User: How does a binder grip a surface where greasy strands, exposed loop backbone and opposite charges lie side by side? The target is an Actinomycetes (S)-ureidoglycine aminohydrolase cupin domain-containing protein, and the binder is a nanobody.

Target: MAPLTGTAVSGTISLAEIPWPAPVAVPNAVEGTPMSRIVYLVDDTSRQAGIWSCSTGAFESNHCGYVECVHIVDGAAELRGEDGTVWKVGPGTLLVIPDGWVGTWHVTKPITKSFAIFRAAPEAGPATSC

Starting nanobody: EVQLVESGGGLVQPGGSLRLSCAASDYLFSYYSMGWYRQAPGKGREFVAAINSRGSTYYADSVKGRFTISRDNSKNTVYLQMNSLRAEDTAVYYCAAAWGPEGSWEYWGQGTQVTVSS

Co-folded model of the target and the binder:
Amino acid sequence: MAPLTGTAVSGTISLAEIPWPAPVAVPNAVEGTPMSRIVYLVDDTSRQAGIWSCSTGAFESNHCGYVECVHIVDGAAELRGEDGTVWKVGPGTLLVIPDGWVGTWHVTKPITKSFAIFRAAPEAGPATSC
Amino acid sequence: EVQLVESGGGLVQPGGSLRLSCAASDYLFSYYSMGWYRQAPGKGREFVAAINSRGSTYYADSVKGRFTISRDNSKNTVYLQMNSLRAEDTAVYYCAAAWGPEGSWEYWGQGTQVTVSS
């Protein structure tokens, strides 16, 4: 399913009514075969927001050029940063993942997150912090 | 809007090689993870290879050792070098770009046909 592009969704969608696409394998898996799904509610050159779900497993994560605000709706994971920091997340967790974060998601129960990202401005030039 | 244009597809004999290219229109290319997916008739899209903004590469088991993904940020282009091609590699190959959560492929090219046949 193609994502919604360039326009915020007006109105409401309940979690039970999310039009999930077919899941796809996370390409950067390091444990298991985690499968992800995503629905975009806002998607433009500076911002992206939506809902994402993923089955159990572990995968590498690289936040280059954006800050991500996360609310965990369901499930459980540990986010293990390359610097040794560990964030344990579960239902109700609010998390800001900073620009430049590199680490691994270890999904221990199938997880659902709502998210919003704010991308680097065009005048920032090529990615230098990645 | 990011536009992705694939090229380099064609007809090749088993055991042969092809190099696919995907040119991106966005000068912010260096922030994107880039990937290749393929779709054979009657099948869903299958992951082939990906390269993140830091240059780390990932491959489907079915192509490891035969395919190599690379990127040239100065040319806003990602490549897929396909060696030792087999009949089962026959598919339309799609370039994809993501700048967000893992699996967030928001832009797709139109696809380029690869046919492996004697």
């Amino acid at each position: 399913m193609a994502p919604l592009t360039g326009t915020a969704v007006s109105g409401t969608i309940s979690l039970a009514e999310i039009p999930w696409p077919a899941p796809v394998a996370v390409p950067n898996a390091v444990e298991g075969t985690p499968m992800s799904r995503i629905v975009y509610l806002v998607d433009d050159t500076s911002r992206q927001a939506g809902i994402w779900s993923c089955s159990t497993g572990a995968f590498e994560s690289n936040h280059c050029g954006y800050v991500e605000c996360v609310h965990i709706v369901d499930g459980a994971a540990e986010l293990r940063g390359e610097d040794g920091t560990v964030w344990k997340v579960g239902p109700g967790t609010l998390l800001v993942i900073p620009d430049g974060w590199v680490g691994t998601w270890h999904v221990t129960k199938p997880i659902t997150k709502s998210f919003a990202i704010f991308r680097a401005a065009p005048e920032a030039g090529p990615a230098t912090s990645c | 809007e990011v536009q992705l244009v694939e090229s380099g597809g064609g007809l090749v004999q088993p055991g042969g090689s092809l190099r696919l290219s995907c040119a991106a229109s966005d000068y912010l290319f260096s922030y994107y993870s880039m990937g290749w997916y393929r779709q054979a008739p009657g099948k869903g899209r299958e992951f082939v290879a990906a390269i993140n903004s830091r240059g780390s590469t990932y491959y489907a088991d079915s192509v490891k050792g035969r395919f190599t993904i690379s990127r040239d940020n100065s040319k806003n282009t990602v490549y897929l070098q396909m060696n030792s091609l087999r009949a089962e590699d026959t598919a339309v190959y799609y370039c994809a770009a993501a700048w967000g959560p893992e699996g967030s492929w928001e832009y797709w090219g139109q696809g380029t046909q690869v046919t492996v046949s004697s």

Reply: It has to cover the nonpolar patches while finding partners for the polar groups it buries. Every structure and binding outcome here is a prediction, with no measured affinity behind it. Numbering runs sequentially along each chain and follows no antibody scheme.

User: For the first candidate, does mutating binder Trp99 to Gly impair binding?

Reply: Yes, predicted binding is severely impaired. In CDR3, Trp99 lies against target Gly65, Tyr66 and Arg119, and hydrogen-bonds to Arg119 and the Cys64 backbone. Glycine has no side chain to fill that space, and no reliable complex emerges.

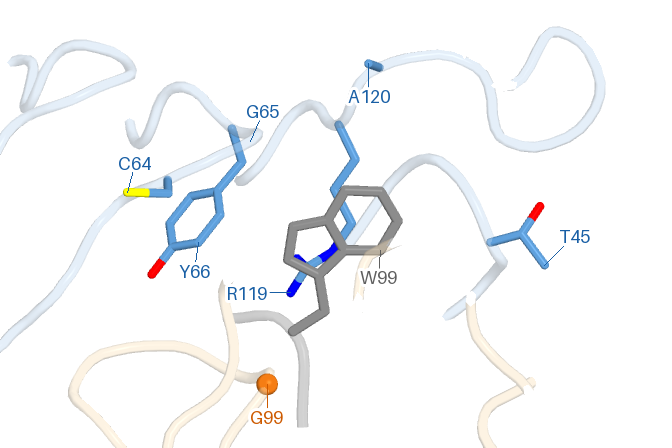
Trp99 to Gly near target Cys64, Tyr66 and Arg119, with the old side chain gray, the new orange and target residues blue. The close-ups each come from a single predicted structure, whose polar contacts are dashed; some don't hold up in repeat predictions, and the text doesn't count them.

User: Tell me what Arg54 to Tyr with Glu106 to Ile does to affinity.

Reply: It sharply lowers predicted affinity, leaving the placement uncertain. Arg54 in CDR2 touches target Asn62, Val102 and Cys130, while Glu106 in CDR3 hydrogen-bonds to target Gln48 and forms a salt bridge with Arg119. Both charges go at once, so neither mutation can be singled out.

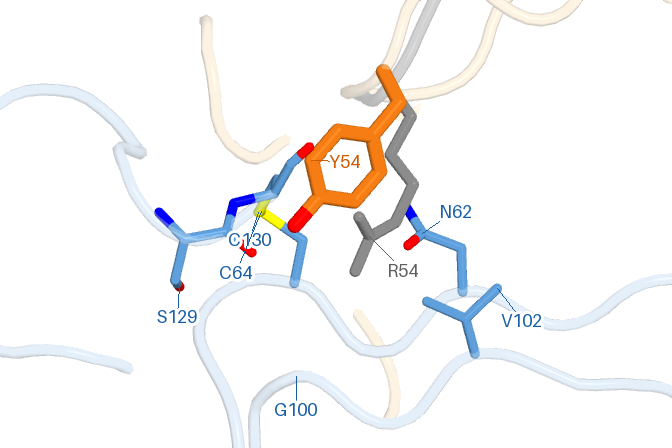
Arg54 to Tyr, overlaid on the earlier pose, near target Asn62, Val102 and Cys130.

User: Is Trp99 to Tyr worth pursuing?

Reply: No, it is predicted to bind far worse, with no dependable pose. Tyrosine stays aromatic, but probably cannot reproduce the indole's breadth and its hydrogen bond to target Cys64.

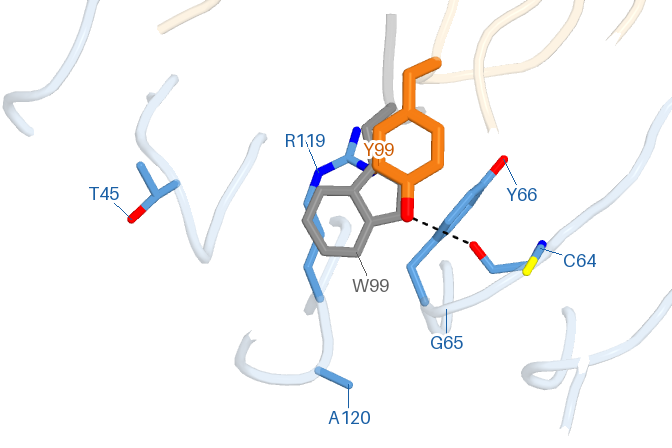
Trp99 to Tyr beside target Cys64, Tyr66 and Arg119.

User: Summarise the consequence of Arg54 to Thr with Glu106 to Ser.

Reply: Greatly reduced binding is predicted, and the complex is unresolved. These short, neutral side chains presumably fall short of target Cys130 and Arg119, though their effects cannot be separated.

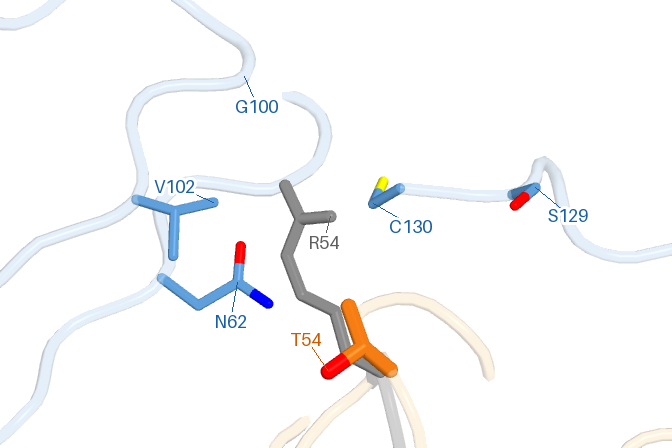
Arg54 to Thr near target Asn62, Val102 and Cys130.

User: Label Tyr31 to Phe with Arg54 to Pro: beneficial, detrimental or neutral?

Reply: Strongly detrimental in the prediction, with no trustworthy pose. Tyr31 in CDR1 nestles among target Cys64, Gly65, Ala120, Pro126 and Ala127, and hydrogen-bonds to the Gly125 backbone. Phenylalanine lacks its hydroxyl, while proline removes arginine's reach and constrains CDR2. Either could be responsible.

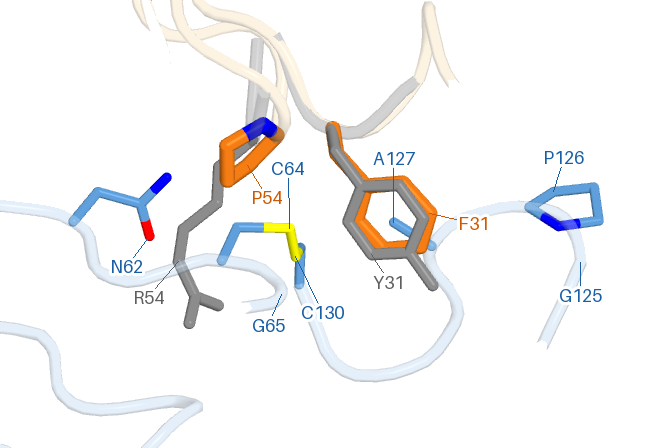
Tyr31 to Phe and Arg54 to Pro, overlaid on the earlier pose, near target Cys64, Gly125 and Cys130.

User: Is binding worse or better with Pro101 to Lys?

Reply: Much worse, as modelled, with no settled arrangement. Pro101 in CDR3 rests against target Lys113 and Phe115. Lysine would put like charges together and give up a ring that may hold the loop in shape.

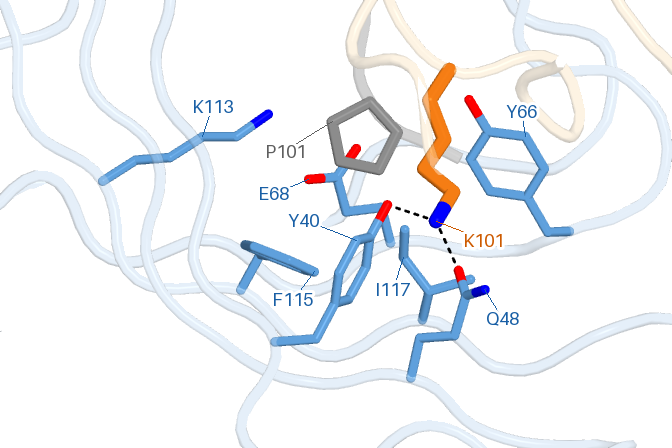
Pro101 to Lys near target Lys113, Phe115 and Ile117.

User: Does Pro101 to Glu impair binding?

Reply: Yes, the prediction is again far worse, without a credible pose. Glutamate could in principle pair with target Lys113. Since both charges fare badly, proline's rigidity and nonpolar contact are the likelier requirement.

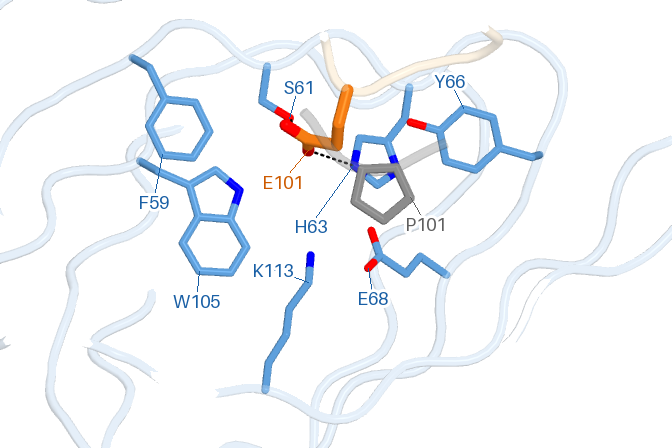
Pro101 to Glu near target Tyr66, Glu68 and Lys113.

User: What does Ser53 to Thr with Glu102 to Asp do to affinity?

Reply: It raises predicted affinity, and this candidate becomes the working design. Thr53 in CDR2 keeps serine's hydrogen bond to target Asn62 and its contact with Cys64. Asp102 in CDR3 leaves target Val26, retains Phe59 and the hydrogen bonds to Trp52 and Ser61, and adds one to Asn28. Elsewhere, binder Arg54 gains a salt bridge with target Glu82, and binder Ser104 shifts its packing from target Tyr40 to Ile38. For now, the mutations share the credit.

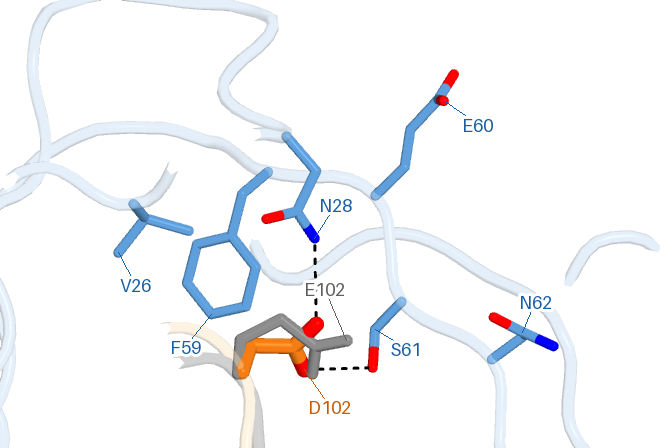
Glu102 to Asp among target Asn28, Phe59 and Ser61.

User: Is Tyr31 to Lys with Glu106 to Tyr worth pursuing?

Reply: No, it is expected to bind far worse and finds no convincing pose. It puts a charge into the largely nonpolar niche by target Cys64 and removes the partner of target Arg119. Either change might suffice.

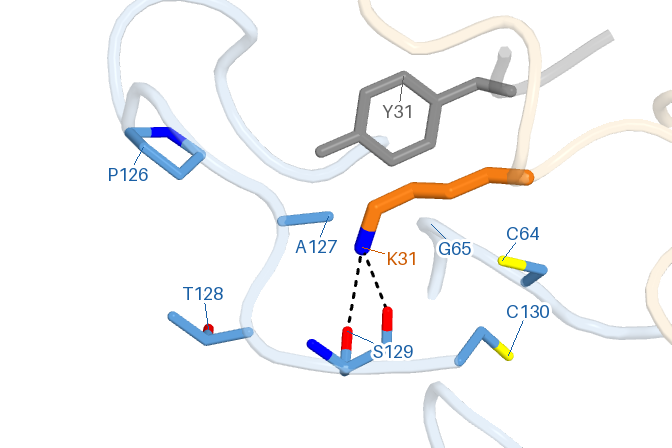
Tyr31 to Lys near target Cys64, Pro126 and Ala127.

User: Summarise Tyr31 to Leu alone.

Reply: Much weaker predicted binding, with the placement in doubt. Leucine is hydrophobic but lacks the flat ring and hydroxyl, so greasiness alone seems insufficient between target Cys64 and Ala127.

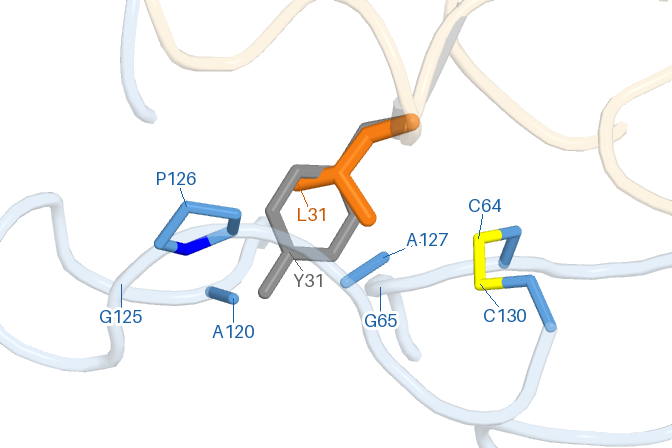
Tyr31 to Leu, overlaid on the earlier pose, near target Cys64, Gly125 and Ala127.

User: Which label fits Leu28 to Lys?

Reply: Detrimental, by a large predicted margin. In the working design, this CDR1 leucine only grazes target Gly125. Lysine reaches target Pro122, and binder Ala50 meets target Pro27, but binder Tyr27 and Ser30 lose their hydrogen bonds to the backbone of target Pro122 and Ala127. The cost seems to fall on its neighbours.

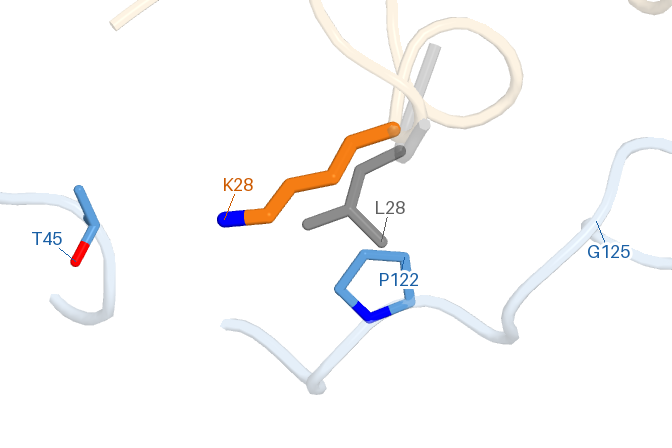
Leu28 to Lys near target Pro122 and Gly125.

User: Is binding worse or better with Tyr27 to Trp and Ala50 to Trp?

Reply: Far worse in the prediction, with no clear pose. Tyr27 hydrogen-bonds to the backbone of target Pro122, whereas Ala50 in CDR2 has no consistent contact. The added bulk may crowd the loops, but the contacts do not say where.

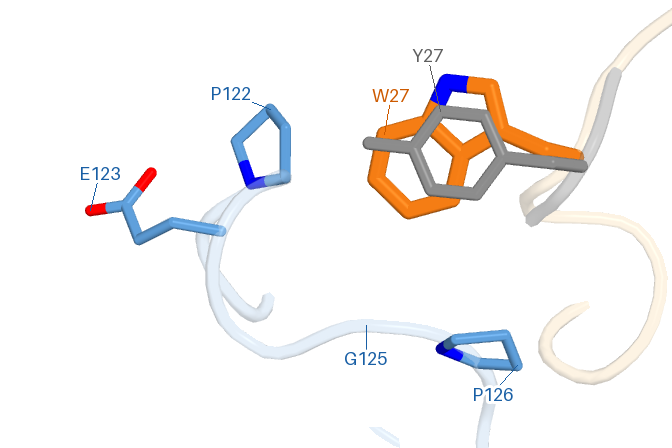
Tyr27 to Trp, overlaid on the earlier pose, near target Pro122 and Gly125.

User: Does Tyr31 to Phe by itself impair binding?

Reply: Yes, predicted binding drops steeply and the pose becomes unreliable. Only the hydroxyl is removed, so it appears to matter in this design, perhaps through its bond to target Gly125.

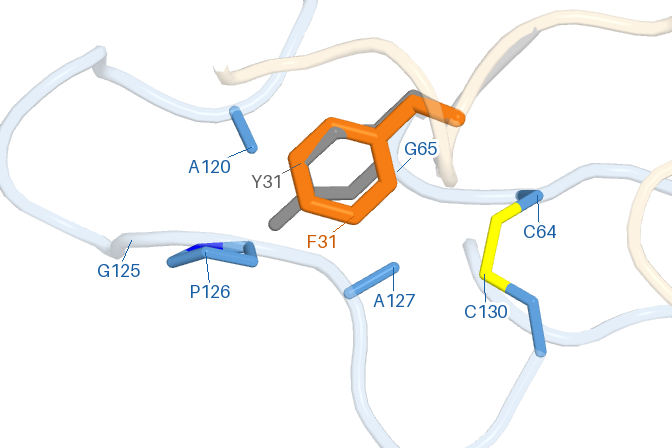
Tyr31 to Phe, overlaid on the earlier pose, near target Gly125, Pro126 and Ala127.

User: Tell me what Ser104 to Gln does to affinity.

Reply: It lowers computed affinity greatly. This CDR3 position stays against target Ile38 but trades a hydrogen bond with Tyr40 for one with Ser36. Binder Leu28 gains target Pro122, while binder Ser30 and Arg54 lose their hold on target Ala127 and their packing against Cys130, respectively. The longer side chain may nudge the whole nanobody.

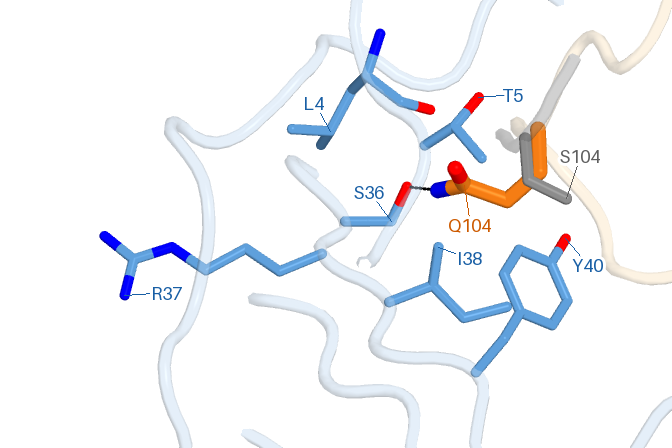
Ser104 to Gln beside target Ser36, Ile38 and Tyr40.

User: Is returning Asp102 to Glu worth pursuing?

Reply: No, it is predicted to bind worse. Glutamate keeps target Phe59 and Ser61 but loses the hydrogen bonds to Asn28 and Trp52, and binder Ser104 slips off target Ile38. With Thr53 unchanged, this isolates a preference for the shorter acid, probably a matter of fit.

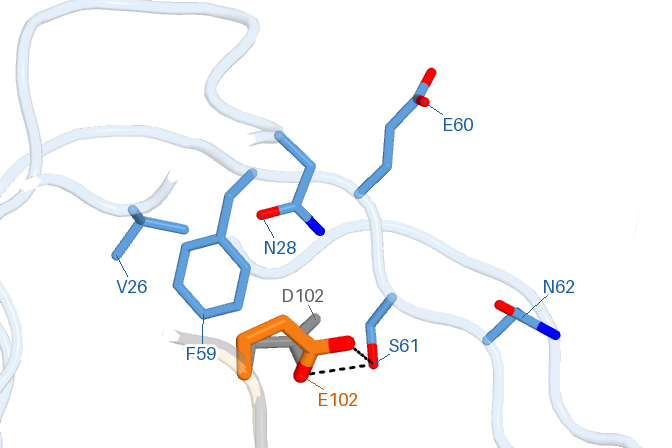
Asp102 to Glu among target Asn28, Phe59 and Ser61.

User: Summarise the consequence of Thr53 to Gln.

Reply: Enhanced predicted binding, making this the working design. Glutamine gives up the hydrogen bond to target Asn62, keeps Cys64 and extends to Cys130. That reach may explain the gain, although binder Ser30 stops packing against target Ala127 and binder Tyr31 loses its bond to target Gly125. That bond is evidently dispensable here.

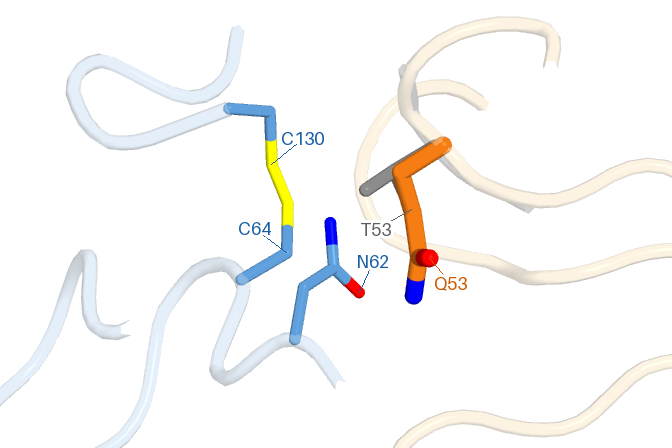
Thr53 to Gln near target Asn62, Cys64 and Cys130.

User: Choose a label for Tyr31 to Leu on this background.

Reply: Detrimental as predicted, though less drastically than before. Leucine keeps target Cys64 and Gly65 and touches Thr128, but loses Ala120 and Ala127. Tyrosine likely spans this niche better, even without its hydrogen bond.

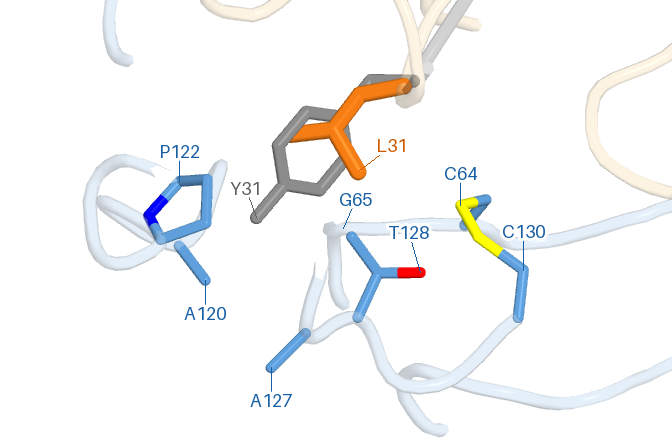
Tyr31 to Leu among target Cys64, Ala120, Ala127 and Thr128.

User: Is binding worse or better with Glu106 to Asp?

Reply: Better, in the prediction, so the mutation is kept. Aspartate preserves the salt bridge with target Arg119 and restores a hydrogen bond to Gln48 that glutamate no longer makes in the working design. The like charge of target Asp43 remains close, so the gain probably comes from better placement of the carboxylate.

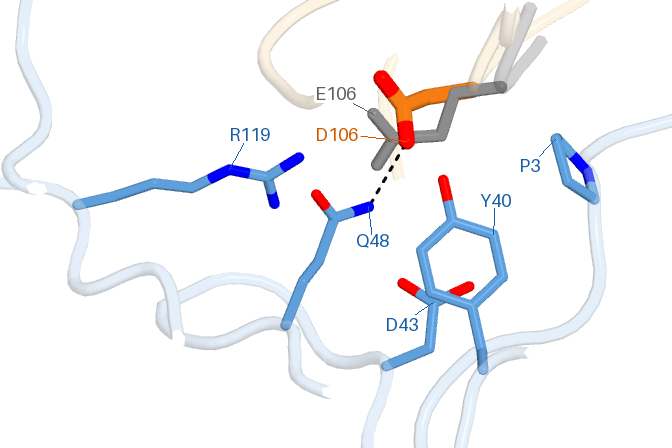
Glu106 to Asp near target Asp43, Gln48 and Arg119.

User: Which design is best overall, and what does this target want?

Reply: The best carries Ser53 to Gln, Glu102 to Asp and Glu106 to Asp. It is predicted to bind far better than the start, with a confidently modelled interface.

Final nanobody: EVQLVESGGGLVQPGGSLRLSCAASDYLFSYYSMGWYRQAPGKGREFVAAINQRGSTYYADSVKGRFTISRDNSKNTVYLQMNSLRAEDTAVYYCAAAWGPDGSWDYWGQGTQVTVSS

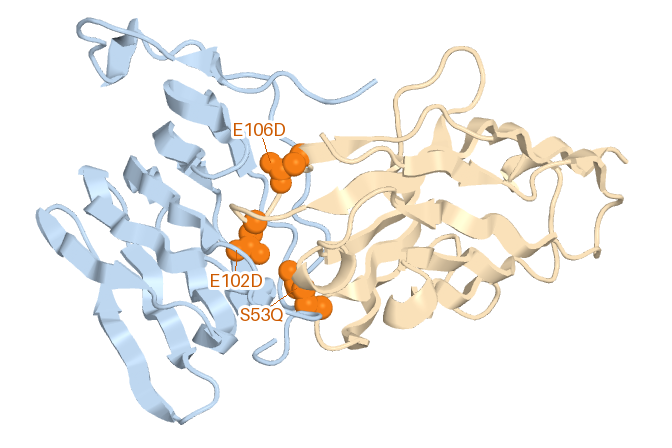
The final complex, with the target pale blue, the binder pale orange and side chains that differ from the start as orange spheres.

The predictions favor a CDR3 with Trp99 against target Gly65, Tyr66 and Arg119, rigid Pro101 against target Ile38, Phe115 and Ile117, and small, polar Ser104 by target Tyr40. They favor short acids: Asp102 for target Asn28 and Ser61, and Asp106 for target Gln48 and Arg119.

In the other loops, they favor Tyr31 between target Cys64 and Ala127, Gln53 reaching target Cys130, and a preserved bond from Ser30 to the backbone of target Ala127. Arg54 pairs with target Glu82 and looks worth keeping, though it is never mutated alone. The changes to avoid are smaller residues at binder positions 31 and 99, a charge at 101, lysine at 28, and longer side chains at 102, 104 and 106.